Nanobody substitutions at the edge of a DapH/DapD/GlmU-related protein

The target was a DapH/DapD/GlmU-related protein from Algoriphagus, and the sequence used may be just one domain of it. The site lay toward its C-terminus, along a short strand and the loop that ends the chain.

Target sequence: MKEDIHQFQFDVFPFSFLGPKTQIGTGVLINTRASVHHESTVGEFSEIGPGAMLLGASKIGKKCRIGAGAVILPGVELGDEVIVGAGAVVTKSFLEKEW

Starting nanobody: DVQLVESGGGLVQAGGSLRLSCAASGFPFSTSAMYWGRQAPGKGREWVSGIDAGGFVTAYASSVKGRFTISRDNAKNTLYLQMNNLKPEDTALYYCVKDKSDDPYGRYYNGDDDYWGQGTQVTVSS

Computed backbone of the complex, before any changes:
Amino acid sequence: MKEDIHQFQFDVFPFSFLGPKTQIGTGVLINTRASVHHESTVGEFSEIGPGAMLLGASKIGKKCRIGAGAVILPGVELGDEVIVGAGAVVTKSFLEKEW
Amino acid sequence: DVQLVESGGGLVQAGGSLRLSCAASGFPFSTSAMYWGRQAPGKGREWVSGIDAGGFVTAYASSVKGRFTISRDNAKNTLYLQMNNLKPEDTALYYCVKDKSDDPYGRYYNGDDDYWGQGTQVTVSS
């Protein structure tokens, strides 16, 4: 059986951290010193800014922009195409409404 | 009583700009997520943009991203939508919407429980 090479289809810059059981989508950028803690999910083509922290079990949708130094608290869920300002502390989930 | 009063709509040519305002009262505005919705003729209500209570988290429907900017001034209890490069398909009644799901534990319900203003008409001619 040929060895399957699991190619990461996302970029991880120096001093960043990816915890166990994280799920990182295609085209994601994880910038310098960003951390994605255990069981967190980052949707395709999202950008995790320098020094940003996605705390345990947080869920980030597709095409999000997480500002430099932002902190996403444990279990917080952000929908698709969400923009988080630099240095923000996000304590509540923010999802696209369906009406 | 929650009151949401939209203004700033009007008739504009394609490529033009408008800035919508929503004056909010009857609740602690600074603790509520706020949204813009719209309803085009003959269509259902469409989510356009949202902003969290602090103004640090924003999101946009793909059809308006890069053209519209949501903002808020918590000192003036006012929500804004800056609309640039308007297209005929942006023609709709635009609503200010207050998020009913302010629960600190993250629970929320479908938009039937949200508070809606009366709307301001935006008409984009070609």

Both chains are numbered sequentially, without an antibody numbering scheme. Every structure and outcome here was computed, and no binding was measured.

In the starting model, the nanobody's CDR2 ran along the target's strand, making backbone hydrogen bonds to I83 and G85. Residues from CDR1, CDR3 and the framework gathered around the target's tail, notably F94, K97 and W99. Each step applied substitutions to the working design, the best found up to then, and was compared with it.

Step 1. Y35P+V57I+D99N was predicted to bind more weakly. The nanobody's Y35 had packed against target F94, K97 and W99, its V57 against V84, V90 and F94, and its D99 had formed a salt bridge with K97. The variant could not be placed reliably, so its contacts were unknown. Losing the aromatic ring or the negative charge could have hurt, as could crowding by isoleucine.

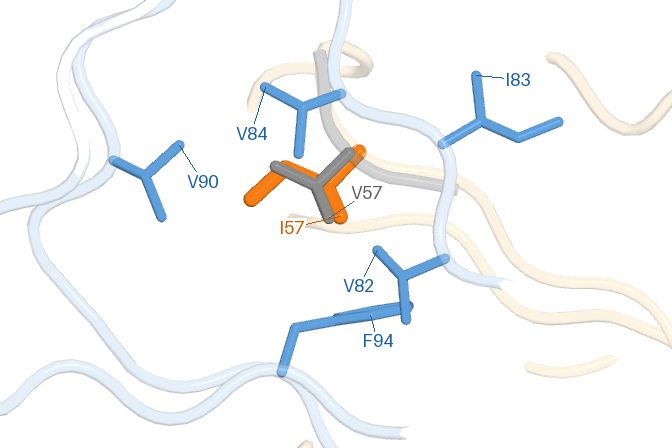
V57I beside target V82, I83, V84, V90 and F94, with the old side chain gray, the new one orange and target residues blue. Dashes in these pictures mark polar contacts in a single prediction; the text follows the consensus of the predictions, so the two can differ.

Step 2. With T58S+D99Y+D114I, the nanobody was expected to be a much weaker binder. No trustworthy complex emerged. Serine could in principle have kept T58's backbone bond to target I83, but the other substitutions removed both aspartates that paired with target K97. That loss of charge was a plausible cause, though not an isolated one.

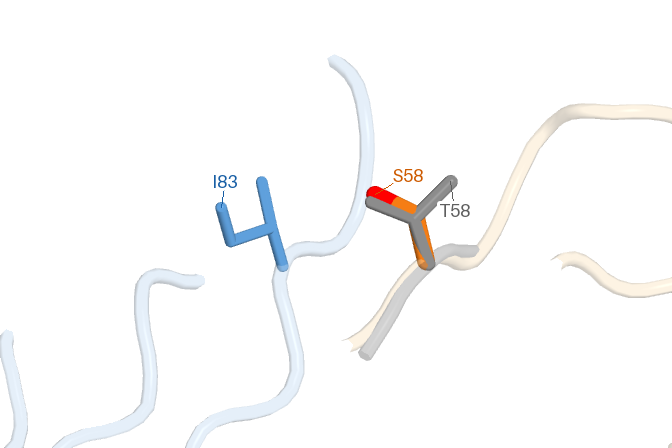
T58S next to target I83.

Step 3. S101D+D114S was predicted to bind more weakly, and the starting nanobody remained the working design. CDR3 position 101 made no lasting contact as either residue. Serine at 114 lost both the salt bridge to target K97 and the hydrogen bond to W99, suggesting that an added acid elsewhere in the loop could not replace a well-placed one.

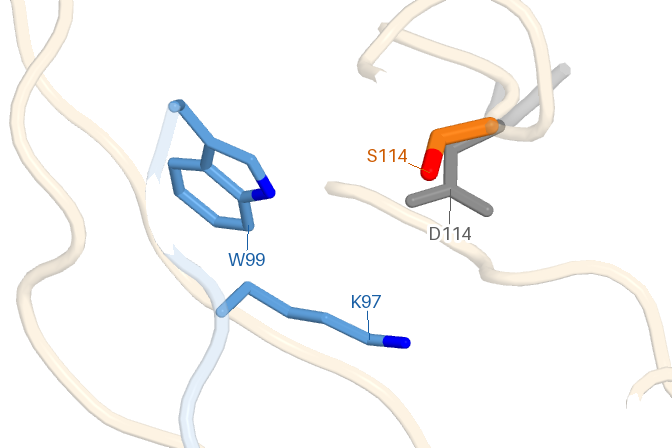
D114S with target K97 and W99.

Step 4. G106E gave a nanobody expected to be a stronger binder, and it became the working design. Neither glycine nor glutamate at this CDR3 position touched the target consistently, and the nanobody's D114 even lost its hydrogen bond to target W99. The contacts did not explain the gain, although replacing glycine can restrain a flexible loop.

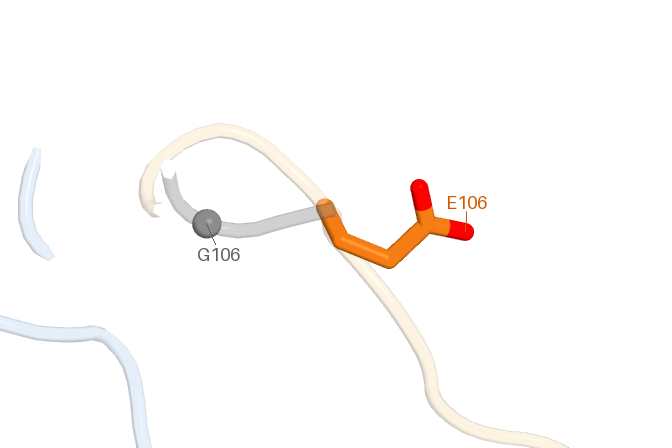
G106E, with no target residue near enough to be drawn.

Step 5. Y35V+I51T+A59F was predicted to bind far more weakly. Valine at 35 lost the tyrosine's packing on target F94, K97 and W99, while position 51 still only grazed F94. Phenylalanine at 59 lay against target E81, where alanine had touched V82. New contacts appeared with target V82, S93 and L95, but the nanobody's W47 left E96 and its V97 left W99. A smaller residue at 35 and a bulkier one at 59 may have shifted the fit.

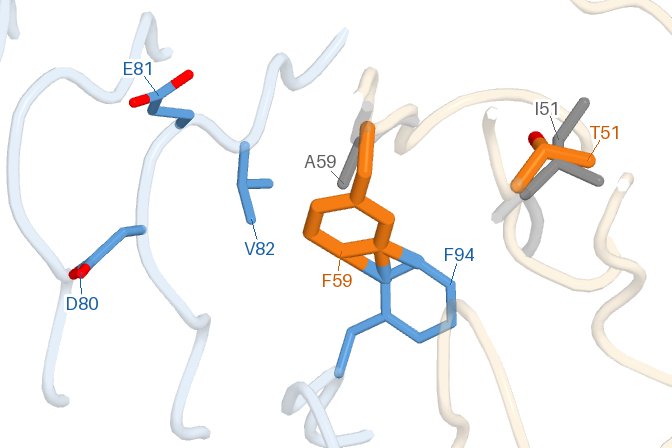
A59F and I51T near target D80, E81, V82 and F94.

Step 6. A much weaker binder was expected from V57N+Y109F+N110W. Its position on the target was uncertain. In CDR3, Y109 had only brushed target K97 and E98, and N110 had made no stable contact. Putting a polar amide in place of V57, among the target's hydrophobic V84, V90 and F94, seemed a likely cost, though the large tryptophan could also have interfered.

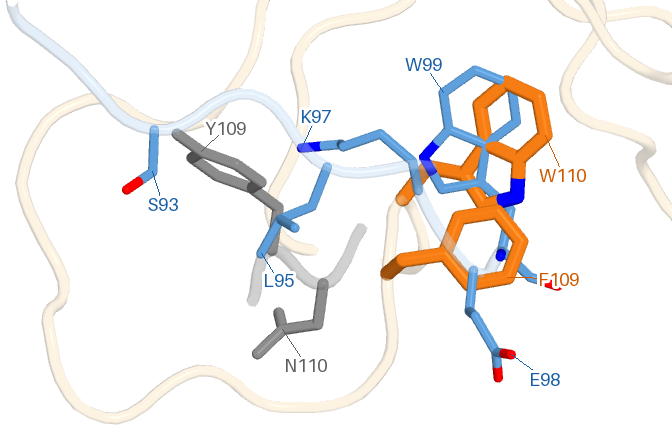
Y109F and N110W, laid onto the earlier design's pose, near target S93, L95, K97, E98 and W99.

Step 7. T58V+Y109K was predicted to bind more tightly and was carried forward. Valine kept the backbone bond to target I83 and added packing against it, as suits a methyl group replacing a hydroxyl beside isoleucine. Where Y109 had made glancing contact, K109 formed a backbone-to-backbone hydrogen bond with target E98. The nanobody's G111 did likewise, and its D114 regained the bond to W99. Either substitution, or both, could have supplied the gain.

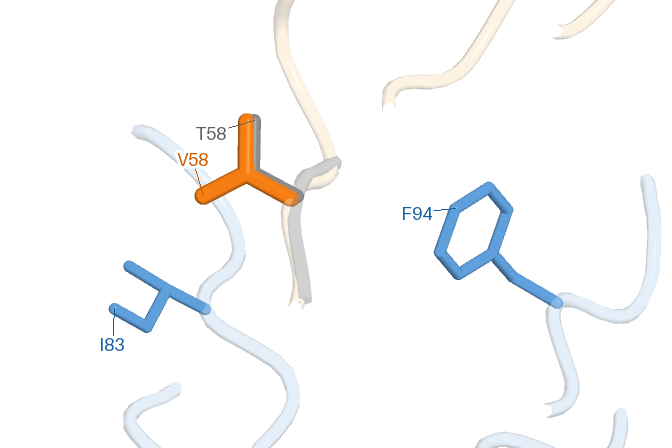
T58V with target I83 and F94.

Step 8. F56V+E106Y+K109R left predicted binding about the same and was not kept. Valine preserved F56's backbone bond to target G85 and its packing on A88. In the working design, E106 had by now formed a salt bridge with target K97, which tyrosine exchanged for a faint contact with S93. Arginine at 109 kept the backbone bond to target E98 and added packing on L95 and E98. Gains and losses may have cancelled.

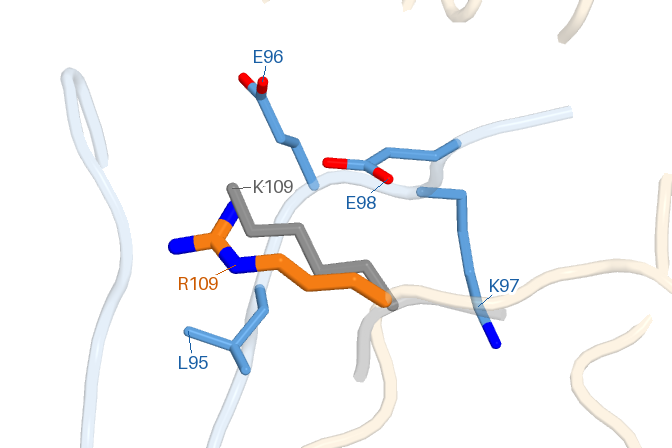
K109R alongside target L95, E96, K97 and E98.

Step 9. Y108T was predicted to bind about as tightly as the working design, which stayed in place. The CDR3 tyrosine had only skimmed target E98, and threonine skimmed E96 and E98. The ring evidently contributed little.

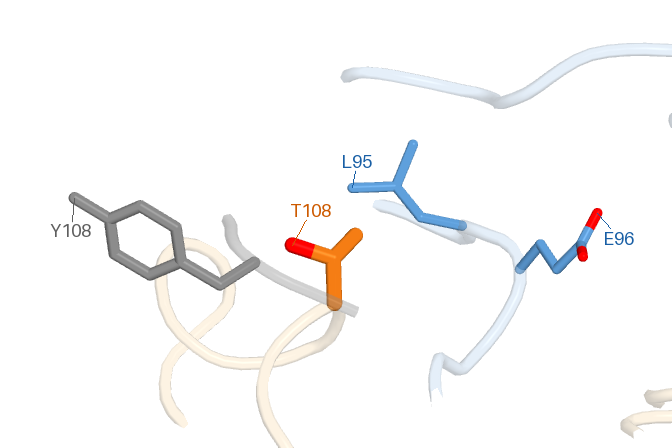
Y108T near target L95 and E96.

Step 10. P104S+Y105E+Y108T was expected to be a stronger binder and took over as the working design. P104 had lightly touched target K92 and S93, and Y105 had brushed G75 and S93, but neither replacement made a persistent contact. T108 now formed a hydrogen bond involving the backbone with target K97. Since Y108T alone had been neutral, the gain seemed to need one or both of the other substitutions, perhaps to let CDR3 settle differently.

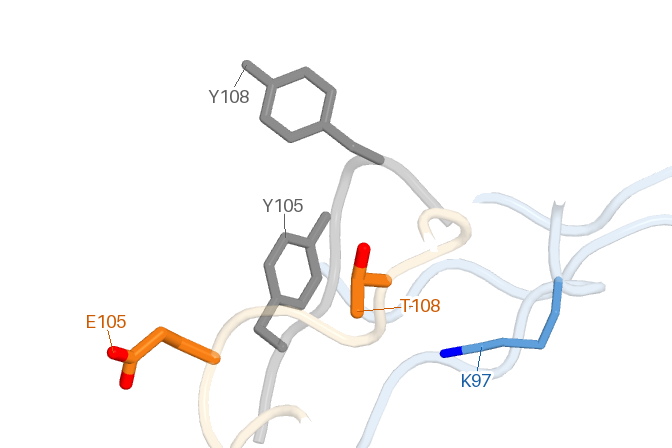
Y108T and Y105E with target K97, the old binder laid onto the new pose.

Step 11. For Y35N+D52Y+N110W, the prediction was much weaker binding, with no dependable placement on the target. Y35 had lain against the target's tail, D52 had packed on target F94, and N110 had been in light contact with K97 and E98. Removing one ring and introducing two could have opened a gap and caused crowding, but the effects could not be separated.

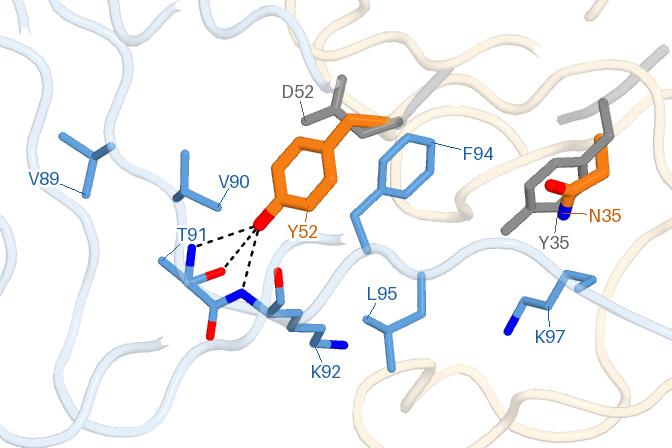
D52Y and Y35N near target V89, V90, T91, K92, F94, L95 and K97.

Step 12. The nanobody carrying A33V+F56A+A59G was predicted to bind more tightly, and all three substitutions were retained. CDR1 position 33 grazed target F94 before and after. Alanine at 56 gave up packing on target A88 but kept the backbone bond to G85. Glycine at 59 only brushed target E81, V82 and F94, whereas alanine had packed on the latter two. Reduced packing did not explain the gain, though smaller side chains may have let CDR2 sit more comfortably.

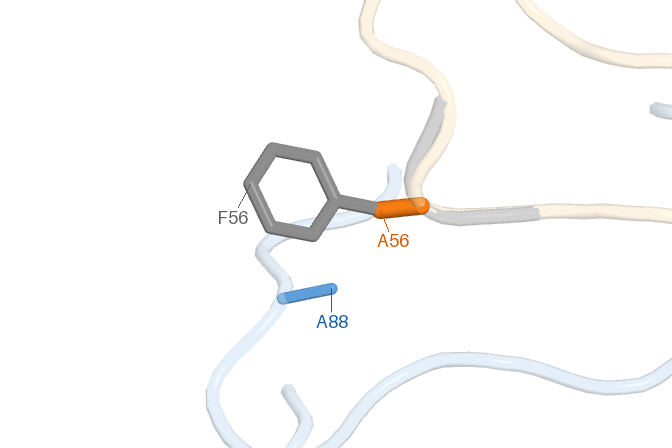
F56A beside target A88.

Step 13. V33Y+G59E was expected to be a far weaker binder. Tyrosine turned a slight contact with target F94 into packing, and glutamate packed on V82, F94 and E96, but this brought its negative charge close to that of E96. The nanobody's N110 lost a backbone hydrogen bond to target K97, while its R107 gained a bond to the backbone of S93. Repulsion or crowding plausibly outweighed the extra contact.

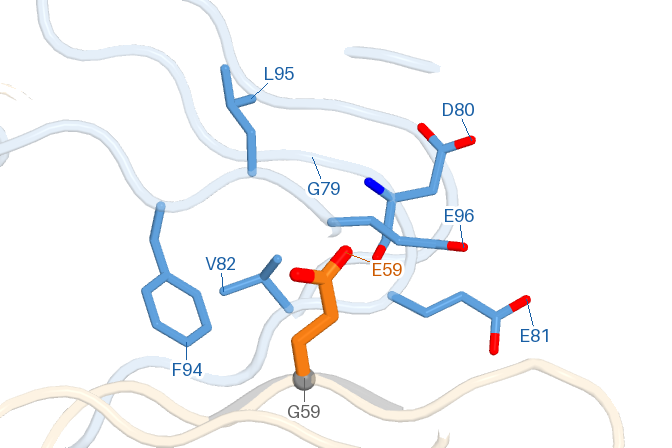
G59E amid target G79, D80, E81, V82, F94, L95 and E96.

Step 14. No clear change in predicted binding came with V58F+S104N, so it was set aside. Like valine, phenylalanine at 58 packed on target I83 and kept the backbone bond, while position 104 stayed at the fringe of K92. The nanobody's framework K65 lost its packing on target E81 and its bond to the backbone of K63. Position 58 appeared to have room for a ring, without obvious benefit.

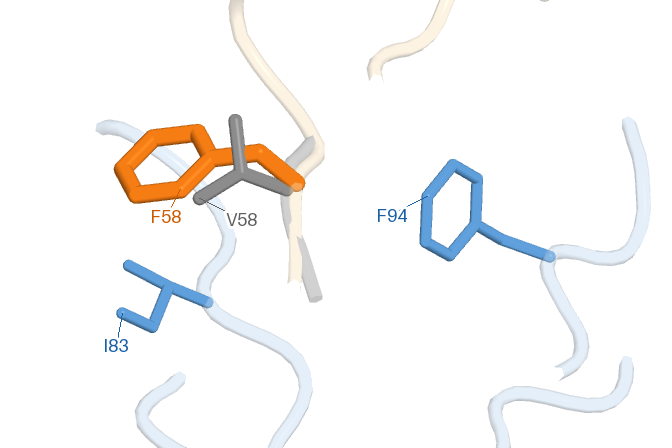
V58F with target I83 and F94.

Step 15. Y35H+V57G+D103A was predicted to bind much more weakly, and its complex was too uncertain to inspect. Y35 had packed on target K97 and W99, V57 had nestled among V84, V90 and F94, and D103 had made a backbone hydrogen bond with K92. Glycine would leave that hydrophobic patch uncovered, and histidine is smaller and more polar than tyrosine, so there was more than one likely cause.

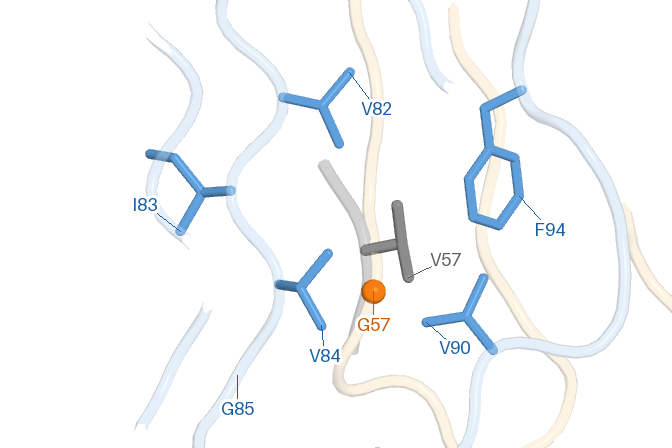
V57G facing target V82, I83, V84, G85, V90 and F94.

Step 16. T108N+D114R produced what was expected to be a much weaker binder. Asparagine lost T108's hydrogen bond to target K97. Arginine lost D114's salt bridge to K97 and its bond to W99, which it now scarcely reached. The nanobody's D99 and Y35 also let go of K97, and its K65 lost the bond to target K63. Reversing a charge beside K97 probably unsettled the whole cluster, though T108N may have contributed.

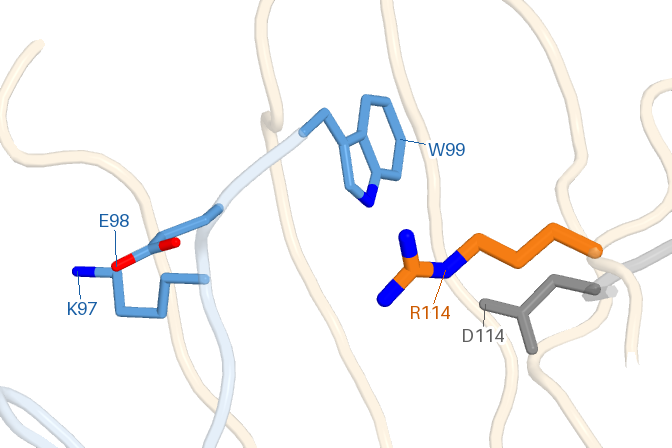
D114R near target K97, E98 and W99.

Step 17. D103P was predicted to bind neither more tightly nor more weakly, and was not adopted. Proline kept the backbone hydrogen bond with target K92. It has no backbone NH or polar side chain, so the bond presumably used its carbonyl, leaving the aspartate's charge dispensable.

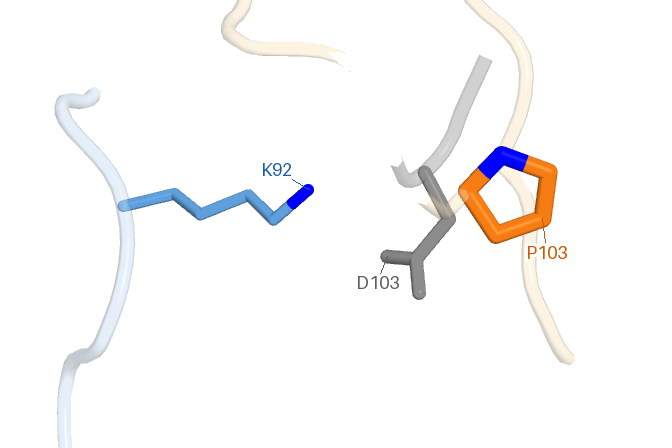
D103P next to target K92.

Step 18. I51L was expected to be a far weaker binder, and no convincing complex was found. This CDR2 isoleucine had hardly touched target F94, so direct contacts did not explain the drop. Position 51 usually points into a nanobody's core, and leucine's different branching may have disturbed the support for CDR2.

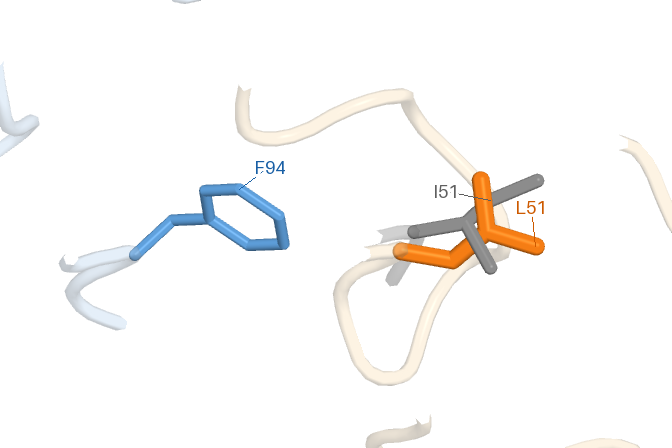
I51L, laid onto the earlier design's pose, near target F94.

Step 19. With I51L+G59N+K109T, the nanobody was predicted to bind much more weakly. Leucine grazed target F94, as isoleucine had, and asparagine at 59 packed on V82 and F94. Threonine at 109 kept lysine's packing on target L95 and backbone bond to E98, but lost its packing on E98. The nanobody's K65 lost contacts with target K63 and E81, and its N110 lost the bond to K97. Given step 18, I51L alone might have accounted for the decline.

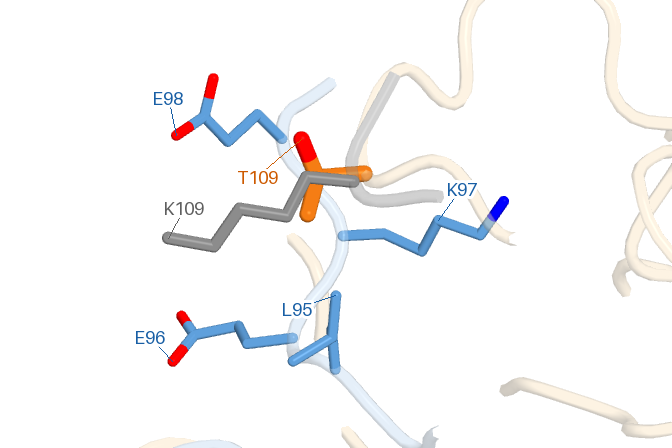
K109T alongside target L95, E96, K97 and E98.

The best design was the one from step 12, carrying A33V+F56A+T58V+A59G+P104S+Y105E+G106E+Y108T+Y109K. It was predicted to bind far more tightly than the starting nanobody, and its interface was modelled with confidence.

Final nanobody: DVQLVESGGGLVQAGGSLRLSCAASGFPFSTSVMYWGRQAPGKGREWVSGIDAGGAVVGYASSVKGRFTISRDNAKNTLYLQMNNLKPEDTALYYCVKDKSDDSEERTKNGDDDYWGQGTQVTVSS

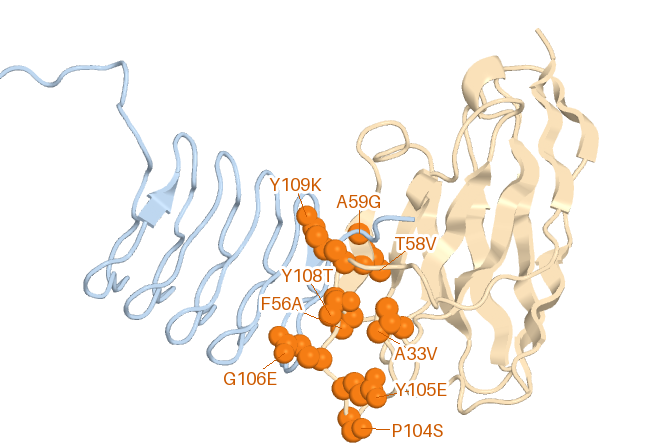
The final complex, with the target pale blue, the binder pale orange and side chains that differ from the start shown as orange spheres.

Along the target's strand, the predictions favored backbone pairing, from nanobody positions 56 and 58 to target G85 and I83. Position 56 needed no large side chain, while 58 suited a hydrophobic one that could pack on I83. Between them, the nanobody's V57 covered target V84, V90 and F94, with I51 apparently supporting the loop. Nearby, its Y60 packed on target I83 and its K65 paired with E81.

At the target's tail, the predictions favored acids at nanobody positions 99 and 114 to meet K97. They also favored a largely aromatic cradle for target W99, made by the nanobody's Y35, R45, W47, V97 and W116. CDR3 positions 108 to 111 held target K97 and E98 through backbone hydrogen bonds, with a long basic side chain at 109 packing on L95 and E98. Glutamate at 106 was favored over glycine, for reasons that stayed unclear.

The predictions argued against replacing the nanobody's Y35, V57, D99 or D114, and especially against a positive charge at 114. Position 59 did best when small, without an acid approaching target E96, and tryptophan at 110 appeared only in much weaker predicted binders. Those cautions all came from combined substitutions. Only I51L was shown to be damaging on its own, even though that position hardly met the target.